# Mutating a minibinder against an AsnC/Lrp ligand-binding domain

The target is a bacterial protein containing the ligand-binding domain of an AsnC/Lrp transcription regulator. Its site consists of a strand near the C terminus and a neighboring helix.

Target sequence: MAVTAWVLVQTEIGHARAVADAIAAADYDRVRVLCADTVTGPHDIIARFEGDDLDAISSAVENVVSNVGGVQNTVTCLSMWVG

Starting binder, 94 residues: SEEEEEEEEALEIVVEVENAPGESPPARLVRALLLMLDILADRLDRSPDSPRARRARRRLDEAYDFYERRPGDLNEVREELKRVLEEVPRLLFN

Co-folded model of the target and the binder:
């Protein structure tokens, strides 16, 4: 089941652009990084992913987002169609 | 439109998963799957009683029981909950 994810990222001050660029440039198995944009508000970045399944998305968020230097916190919003 | 419920042949499941400090990625995935099952449970609560709805409810209840008996068996629980996410909507919409 294909999964769409929006990952809301809080970064260390001054790190938002570097983190967004790192996420946007990532290449990860069974996942496509659609965008990673700096934003205003309680989070500094919104990144969008499309993955083959929940396992692919979960692995990508950990390795492509959570492990990037300067990331302090993430929230992942997952969407999928079932039926 | 007022006909959406009767014409629904699929369900969009949307969940928000906040990172919990100290939670492993496998545990976070299981928590996300349980949140998705909660959405299916709500949908079943709104469904008319039928043999298909009763089968779907039993399958869902079995999945929760599976997890409750094995909360630390993350790989097995993950695979069971993934199967339920496929099976229950099929019973509801097909």
């Amino acid at each position: 089941m294909a999964v769409t994810a929006w990952v809301l990222v809080q970064t260390e001050i001054g790190h938002a652009r570097a983190v967004a660029d790192a996420i946007a440039a990532a290449d990860y198995d069974r996942v496509r990084v659609l965008c990673a944009d700096t934003v205003t508000g309680p989070h500094d970045i919104i990144a969008r992913f499309e993955g083959d399944d929940l396992d692919a998305i979960s692995s990508a968020v950990e390795n492509v987002v959570s492990n990037v230097g300067g990331v302090q916190n993430t929230v992942t919003c997952l969407s999928m169609w079932v039926g | 439109s007022e006909e959406e419920e009767e014409e629904e042949e699929a369900l969009e499941i949307v969940v928000e998963v906040e990172n919990a400090p100290g939670e492993s990625p496998p545990a976070r995935l299981v928590r996300a799957l349980l949140l998705m099952l909660d959405i299916l449970a709500d949908r079943l609560d709104r469904s008319p009683d039928s043999p298909r709805a009763r089968r779907a409810r039993r399958r869902l209840d079995e999945a929760y029981d599976f997890y409750e008996r094995r909360p630390g068996d993350l790989n097995e629980v993950r695979e069971e909950l993934k199967r339920v996410l496929e099976e229950v909507p099929r019973l509801l919409f097909n």

All structures and binding changes here are computed predictions rather than measurements.

In the starting model, binder residues 11 to 17 form a strand that pairs, backbone to backbone, with the target strand running from Thr74 to Val82. The binder's second helix lies against target Leu54, Asp55, Ser58 and Glu62, and its fourth helix reaches target Asp55, Val82 and Gly83. Each mutant is made from the best design so far and compared with it.

## E12I, V14K and N94L

The combination E12I, V14K and N94L is predicted to be strongly unfavorable. Originally, binder Glu12 hydrogen-bonds to target Ser79 and rests against Trp81, while binder Val14 meets the same serine and Asn94 is peripheral. Isoleucine cannot make that side-chain hydrogen bond, but the mutant has no reliable placement on the target, so the cause remains open.

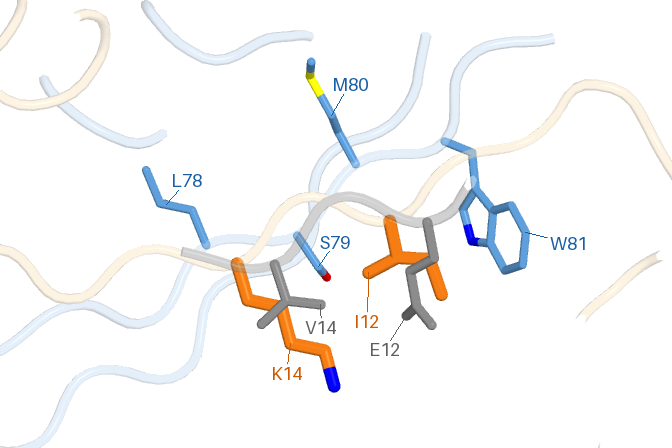
E12I and V14K near target Ser79 and Trp81, with old side chains gray, new ones orange and target residues blue. These views use one predicted model apiece and draw its polar contacts as dashes; some don't hold up in repeat predictions, and the text doesn't count them.

## E16H and M36L

The E16H, M36L form is expected to grip the target far less tightly. Binder Glu16 lies against target Val75 and Cys77, and binder Met36 spans the hydrophobic Leu54, Leu78 and Met80 of the target. A shorter, branched leucine might bridge these poorly, although the mutant's placement is too uncertain to tell.

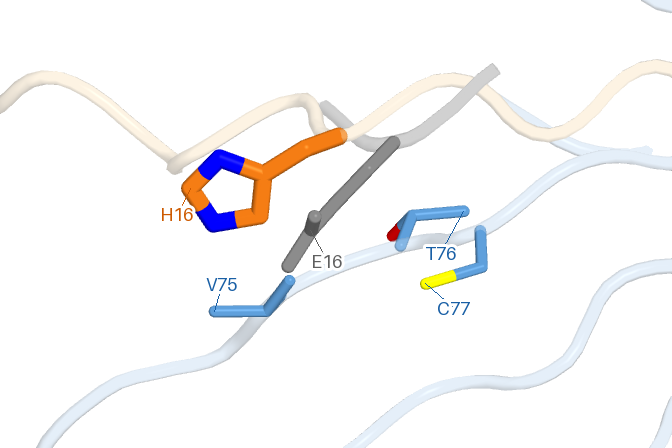
E16H beside target Val75, Thr76 and Cys77.

## V15I and R78Q

Relative to the best design so far, the V15I, R78Q mutant is predicted to bind worse. Binder Ile15 keeps valine's backbone bond and packing with target Leu78. Neutral glutamine, however, gives up the salt bridge from binder Arg78 to target Asp55, the likelier source of the loss.

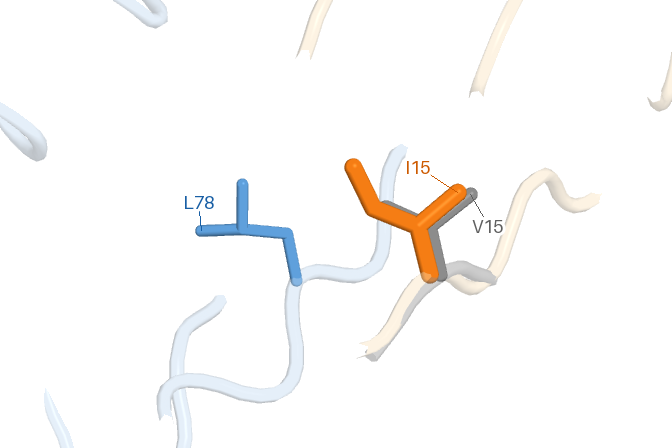
V15I beside target Leu78.

## A10L, I13T and L29R

With A10L, I13T and L29R, the result is a much looser predicted binder. No dependable pose emerges. Binder Ala10, Ile13 and Leu29 originally meet target Trp81, Val82 and Leu54, respectively, so placing polar threonine and charged arginine against nonpolar surface may contribute.

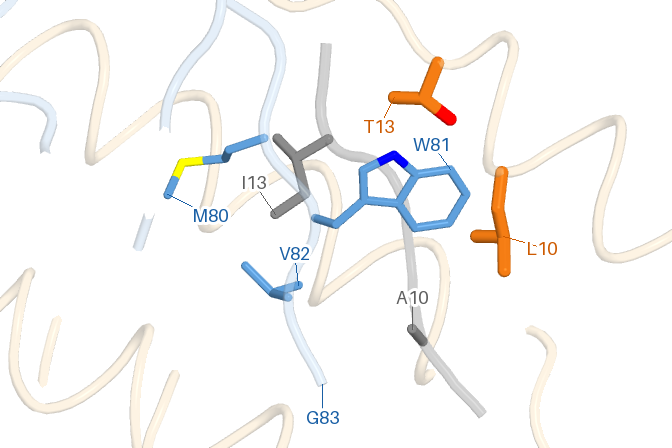
I13T and A10L, overlaid on the earlier design's pose, near target Met80, Trp81 and Val82.

## E9T and P89F

Together, E9T and P89F sharply decrease predicted affinity. Binder Glu9 only grazes the target, whereas Pro89, in the fourth helix, sits against target Val82. A phenyl ring could crowd that spot, but the model offers no trustworthy arrangement to check.

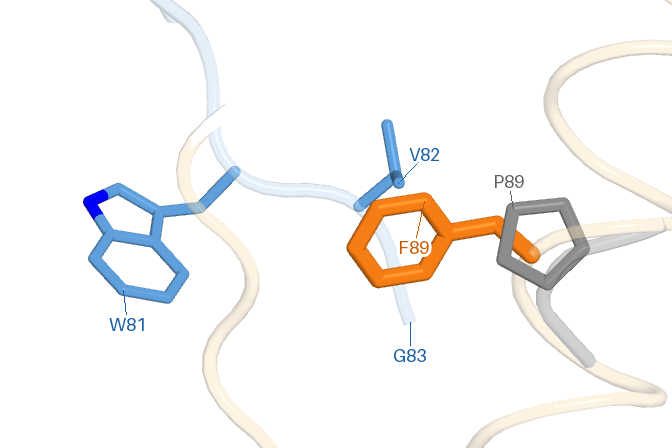
P89F, overlaid on the earlier design's pose, near target Trp81, Val82 and Gly83.

## A10I and F93V

For A10I with F93V, computed affinity shows a steep decline. The mutations add bulk where binder Ala10 meets target Trp81 and remove the ring that binder Phe93 lays on target Gly83. Either could matter, and the mutant's position is unresolved.

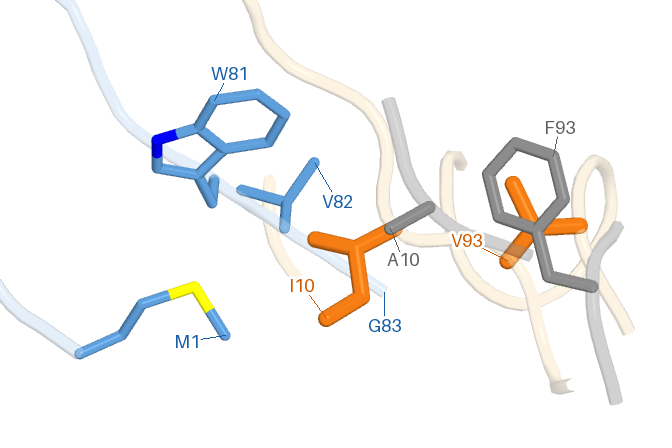
A10I and F93V near target Trp81, Val82 and Gly83.

## E9D, V15I and L40E

The set E9D, V15I and L40E is predicted to be highly unfavorable, again without a credible pose. Binder Glu9 and Leu40 scarcely reach the target, and the earlier V15I mutant kept its contacts with target Leu78. The old contacts therefore explain little, though a charge at position 40 might disturb the binder's own packing.

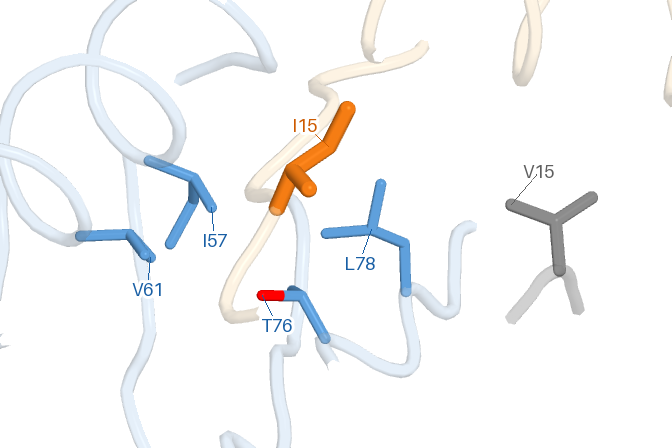
V15I, overlaid on the earlier design's pose, near target Ile57, Val61 and Leu78.

## I13L and R28F

The I13L, R28F form grips the target more tightly in the prediction. Binder Leu13 preserves the backbone bond to target Met80 and the packing on Val82. At binder position 28, a salt bridge to target Glu62 gives way to a ring lying against Ser58 and Thr76, between the target's helix and strand.

Nearby, binder Asn19 gains a hydrogen bond to target Thr76 and binder Pro25 reaches target Ser58 and Ser59, while binder Leu29 and Leu33 lose some packing. Covering this surface may be worth more than the ion pair, although neither mutation is tested alone. Both are carried forward.

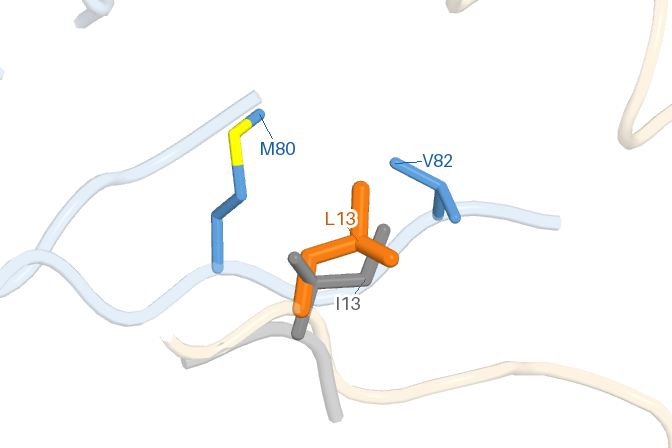
I13L beside target Met80 and Val82.

## E12M and P89I

Against the new best design, the E12M, P89I mutant is expected to bind far worse. Binder Met12 lies on target Ser79 and Trp81 but cannot keep the hydrogen bond to the serine. Binder Ile89 touches target Met1 as well as Val82. Extra nonpolar contact does not rescue the mutant, hinting that the polar bond or the proline matters.

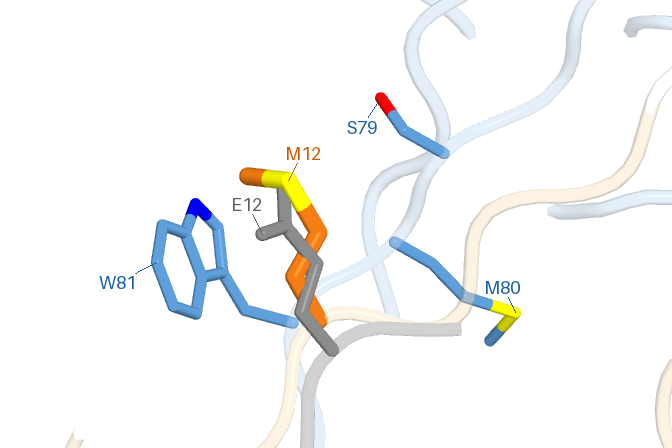
E12M beside target Ser79, Met80 and Trp81.

## E12T and L85I

Combining E12T with L85I yields a far looser binder in the model. Binder Thr12 is polar but short, and loses both the bond to target Ser79 and close packing on Trp81. Binder position 85 is marginal before and after, so insufficient reach at position 12 is a plausible explanation.

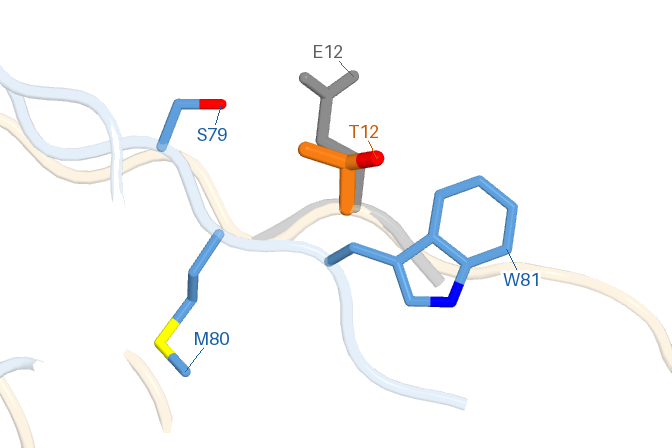
E12T beside target Ser79, Met80 and Trp81.

## P25M, R78T and F93I

The mutations P25M, R78T and F93I greatly reduce predicted affinity. Binder Met25 keeps target Ser58 and Ser59 but loses Glu62. Binder Thr78 has no salt bridge to target Asp55, and binder Ile93 only brushes target Gly83. The damage cannot be apportioned among these losses.

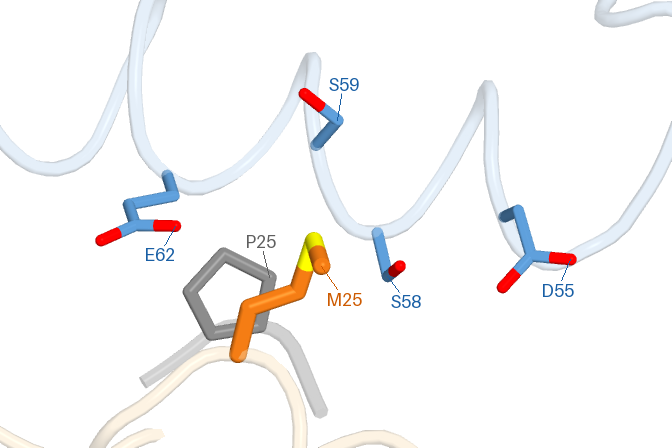
P25M near target Ser58, Ser59 and Glu62.

## A10V, E16N and F93T

With A10V, E16N and F93T comes a large decline in computed affinity. Binder Val10 still meets target Trp81, but the shorter Asn16 retains only Cys77 of the target, losing Val75. Binder Thr93 hardly reaches target Gly83. Glycine leaves the backbone exposed, which may suit a flat ring better than a branched side chain.

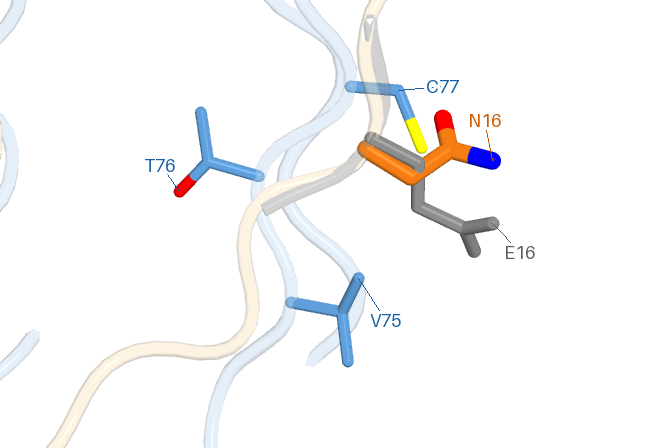
E16N beside target Val75, Thr76 and Cys77.

## V17L and R78K

The pair V17L and R78K is predicted to be favorable. Binder Leu17 maintains the backbone bond to target Thr76. Binder Lys78 keeps the salt bridge to target Asp55 and also packs against it, consistent with a need for positive charge that glutamine and threonine cannot meet. Binder Leu29 regains target Ser58, while binder Glu16 loses target Cys77. The two mutations, whose effects are not separated, join the best design so far.

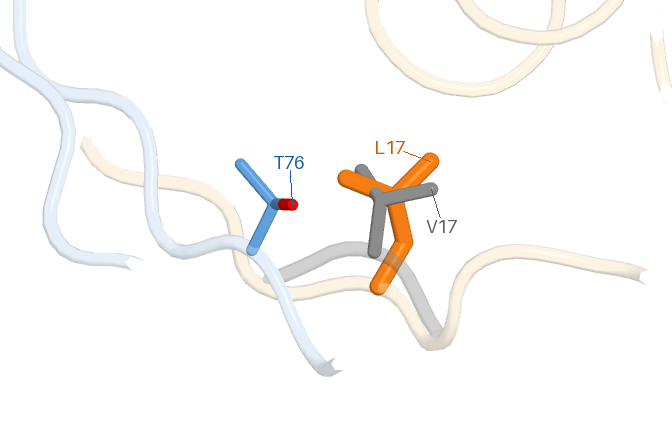
V17L beside target Thr76.

## E12Q, E16S and F28A

The E12Q, E16S, F28A form is modelled to hold the target less tightly. Binder Gln12 preserves the bond to target Ser79 and the packing on Trp81, and binder Ser16 shifts from target Val75 to Cys77. Binder Ala28 loses the ring's contacts altogether, and neighboring binder residues lose theirs with target Ser58 and Thr76. This suggests that the ring supports the surrounding interface.

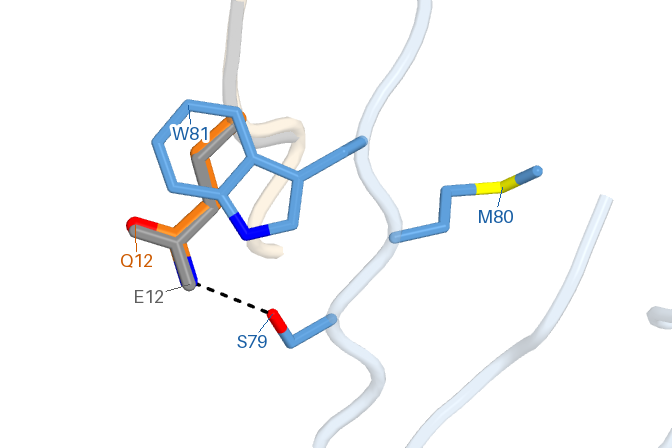
E12Q beside target Ser79, Met80 and Trp81.

## A10Y and L85M

Compared with the best design so far, the A10Y, L85M mutant is predicted to bind worse. Binder Tyr10 extends beyond target Trp81 to Val82 and Gly83, while binder Met85 only skims target Val82. The contacts do not explain the decline, and broader coverage alone evidently does not ensure improvement.

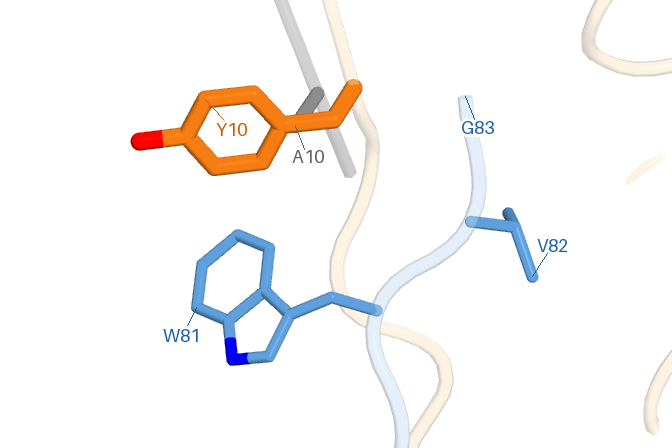
A10Y beside target Trp81, Val82 and Gly83.

## L17E and E79M

Introducing L17E and E79M gives a looser predicted binder. Binder Met79 removes a negative charge near target Asp55, which should relieve repulsion. Binder Glu17 keeps the backbone bond to target Thr76, but a carboxylate may be costly at a position that valine and leucine otherwise fill, perhaps outweighing any relief.

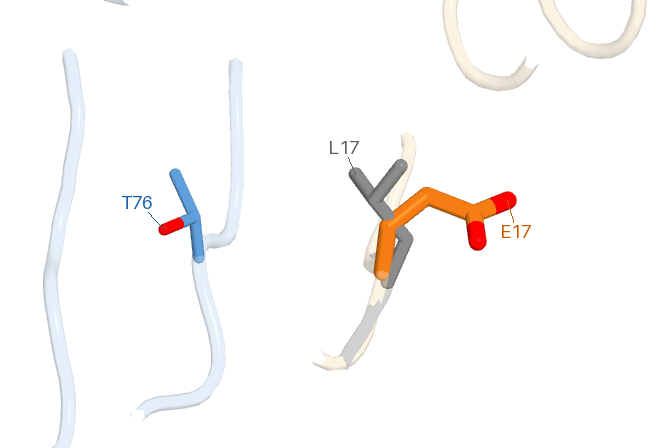
L17E beside target Thr76.

## L11M, N19G and L29V

Together, L11M, N19G and L29V increase predicted affinity. Binder Met11 and Gly19 keep their backbone bonds to target Val82 and Thr74, although glycine gives up asparagine's side-chain bonds to Thr74 and Thr76. The smaller binder Val29 retains only target Leu54.

Meanwhile, binder Leu17 and Phe28 settle onto target Leu78, which binder Met36 leaves, and binder Leu85 meets target Met80. Smaller side chains may let these hydrophobic surfaces fit better, but no single mutation can be credited. All three are kept.

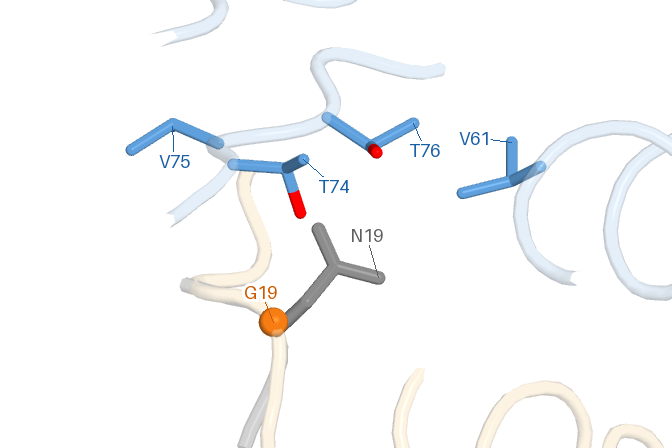
N19G near target Thr74, Val75 and Thr76.

## E5P and L85F

For E5P with L85F, computed affinity is essentially unchanged. Binder position 5 stays clear of the target. Binder Phe85 keeps target Met80 and trades Val82 for Met1, while binder Met36 loses target Leu54. The exchanges appear to balance, and neither mutation is adopted.

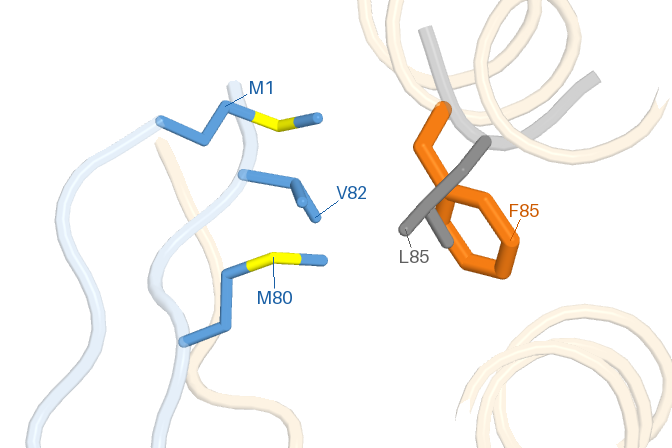
L85F near target Met1, Met80 and Val82.

## The resulting design

The best design overall carries L11M, I13L, V17L, N19G, R28F, L29V and R78K. It is predicted to bind far better than the starting binder, with a confidently modelled interface.

Final sequence: SEEEEEEEEAMELVVELEGAPGESPPAFVVRALLLMLDILADRLDRSPDSPRARRARRRLDEAYDFYERRPGDLNEVKEELKRVLEEVPRLLFN

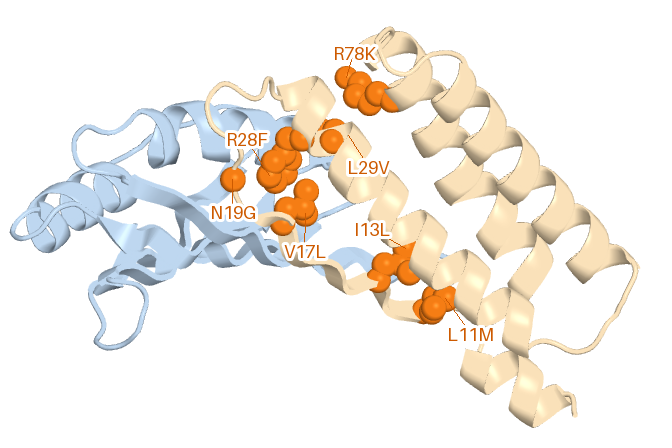
The final complex, with the target pale blue, the binder pale orange and side chains that differ from the start as orange spheres.

## What this target wants from a binder

The predictions favor a strand whose backbone pairs with target Val82, Met80, Leu78, Thr76 and Thr74 through binder positions 11, 13, 15, 17 and 19. Hydrophobic side chains suit the first four, and glycine suffices at the last. Binder position 12 appears to need a long polar side chain that bonds to target Ser79 while resting on Trp81.

Beside the strand, they favor a large nonpolar group at binder position 28, where phenylalanine covers target Ser58, Thr76 and Leu78. Hydrophobic binder residues at 29, 33, 36 and 85 cover the patch formed by target Leu54, Met80 and Val82. Positive charges at binder positions 78 and 82 complement target Asp55.

The changes to avoid are less certain, because every mutant combines several. The predictions argue against putting charge at binder positions 17 or 29, neutralizing 78, shrinking Phe28 or enlarging Ala10. They also favor leaving binder Glu16, Pro89 and Phe93 in place, since every mutant that replaces one of them fares worse.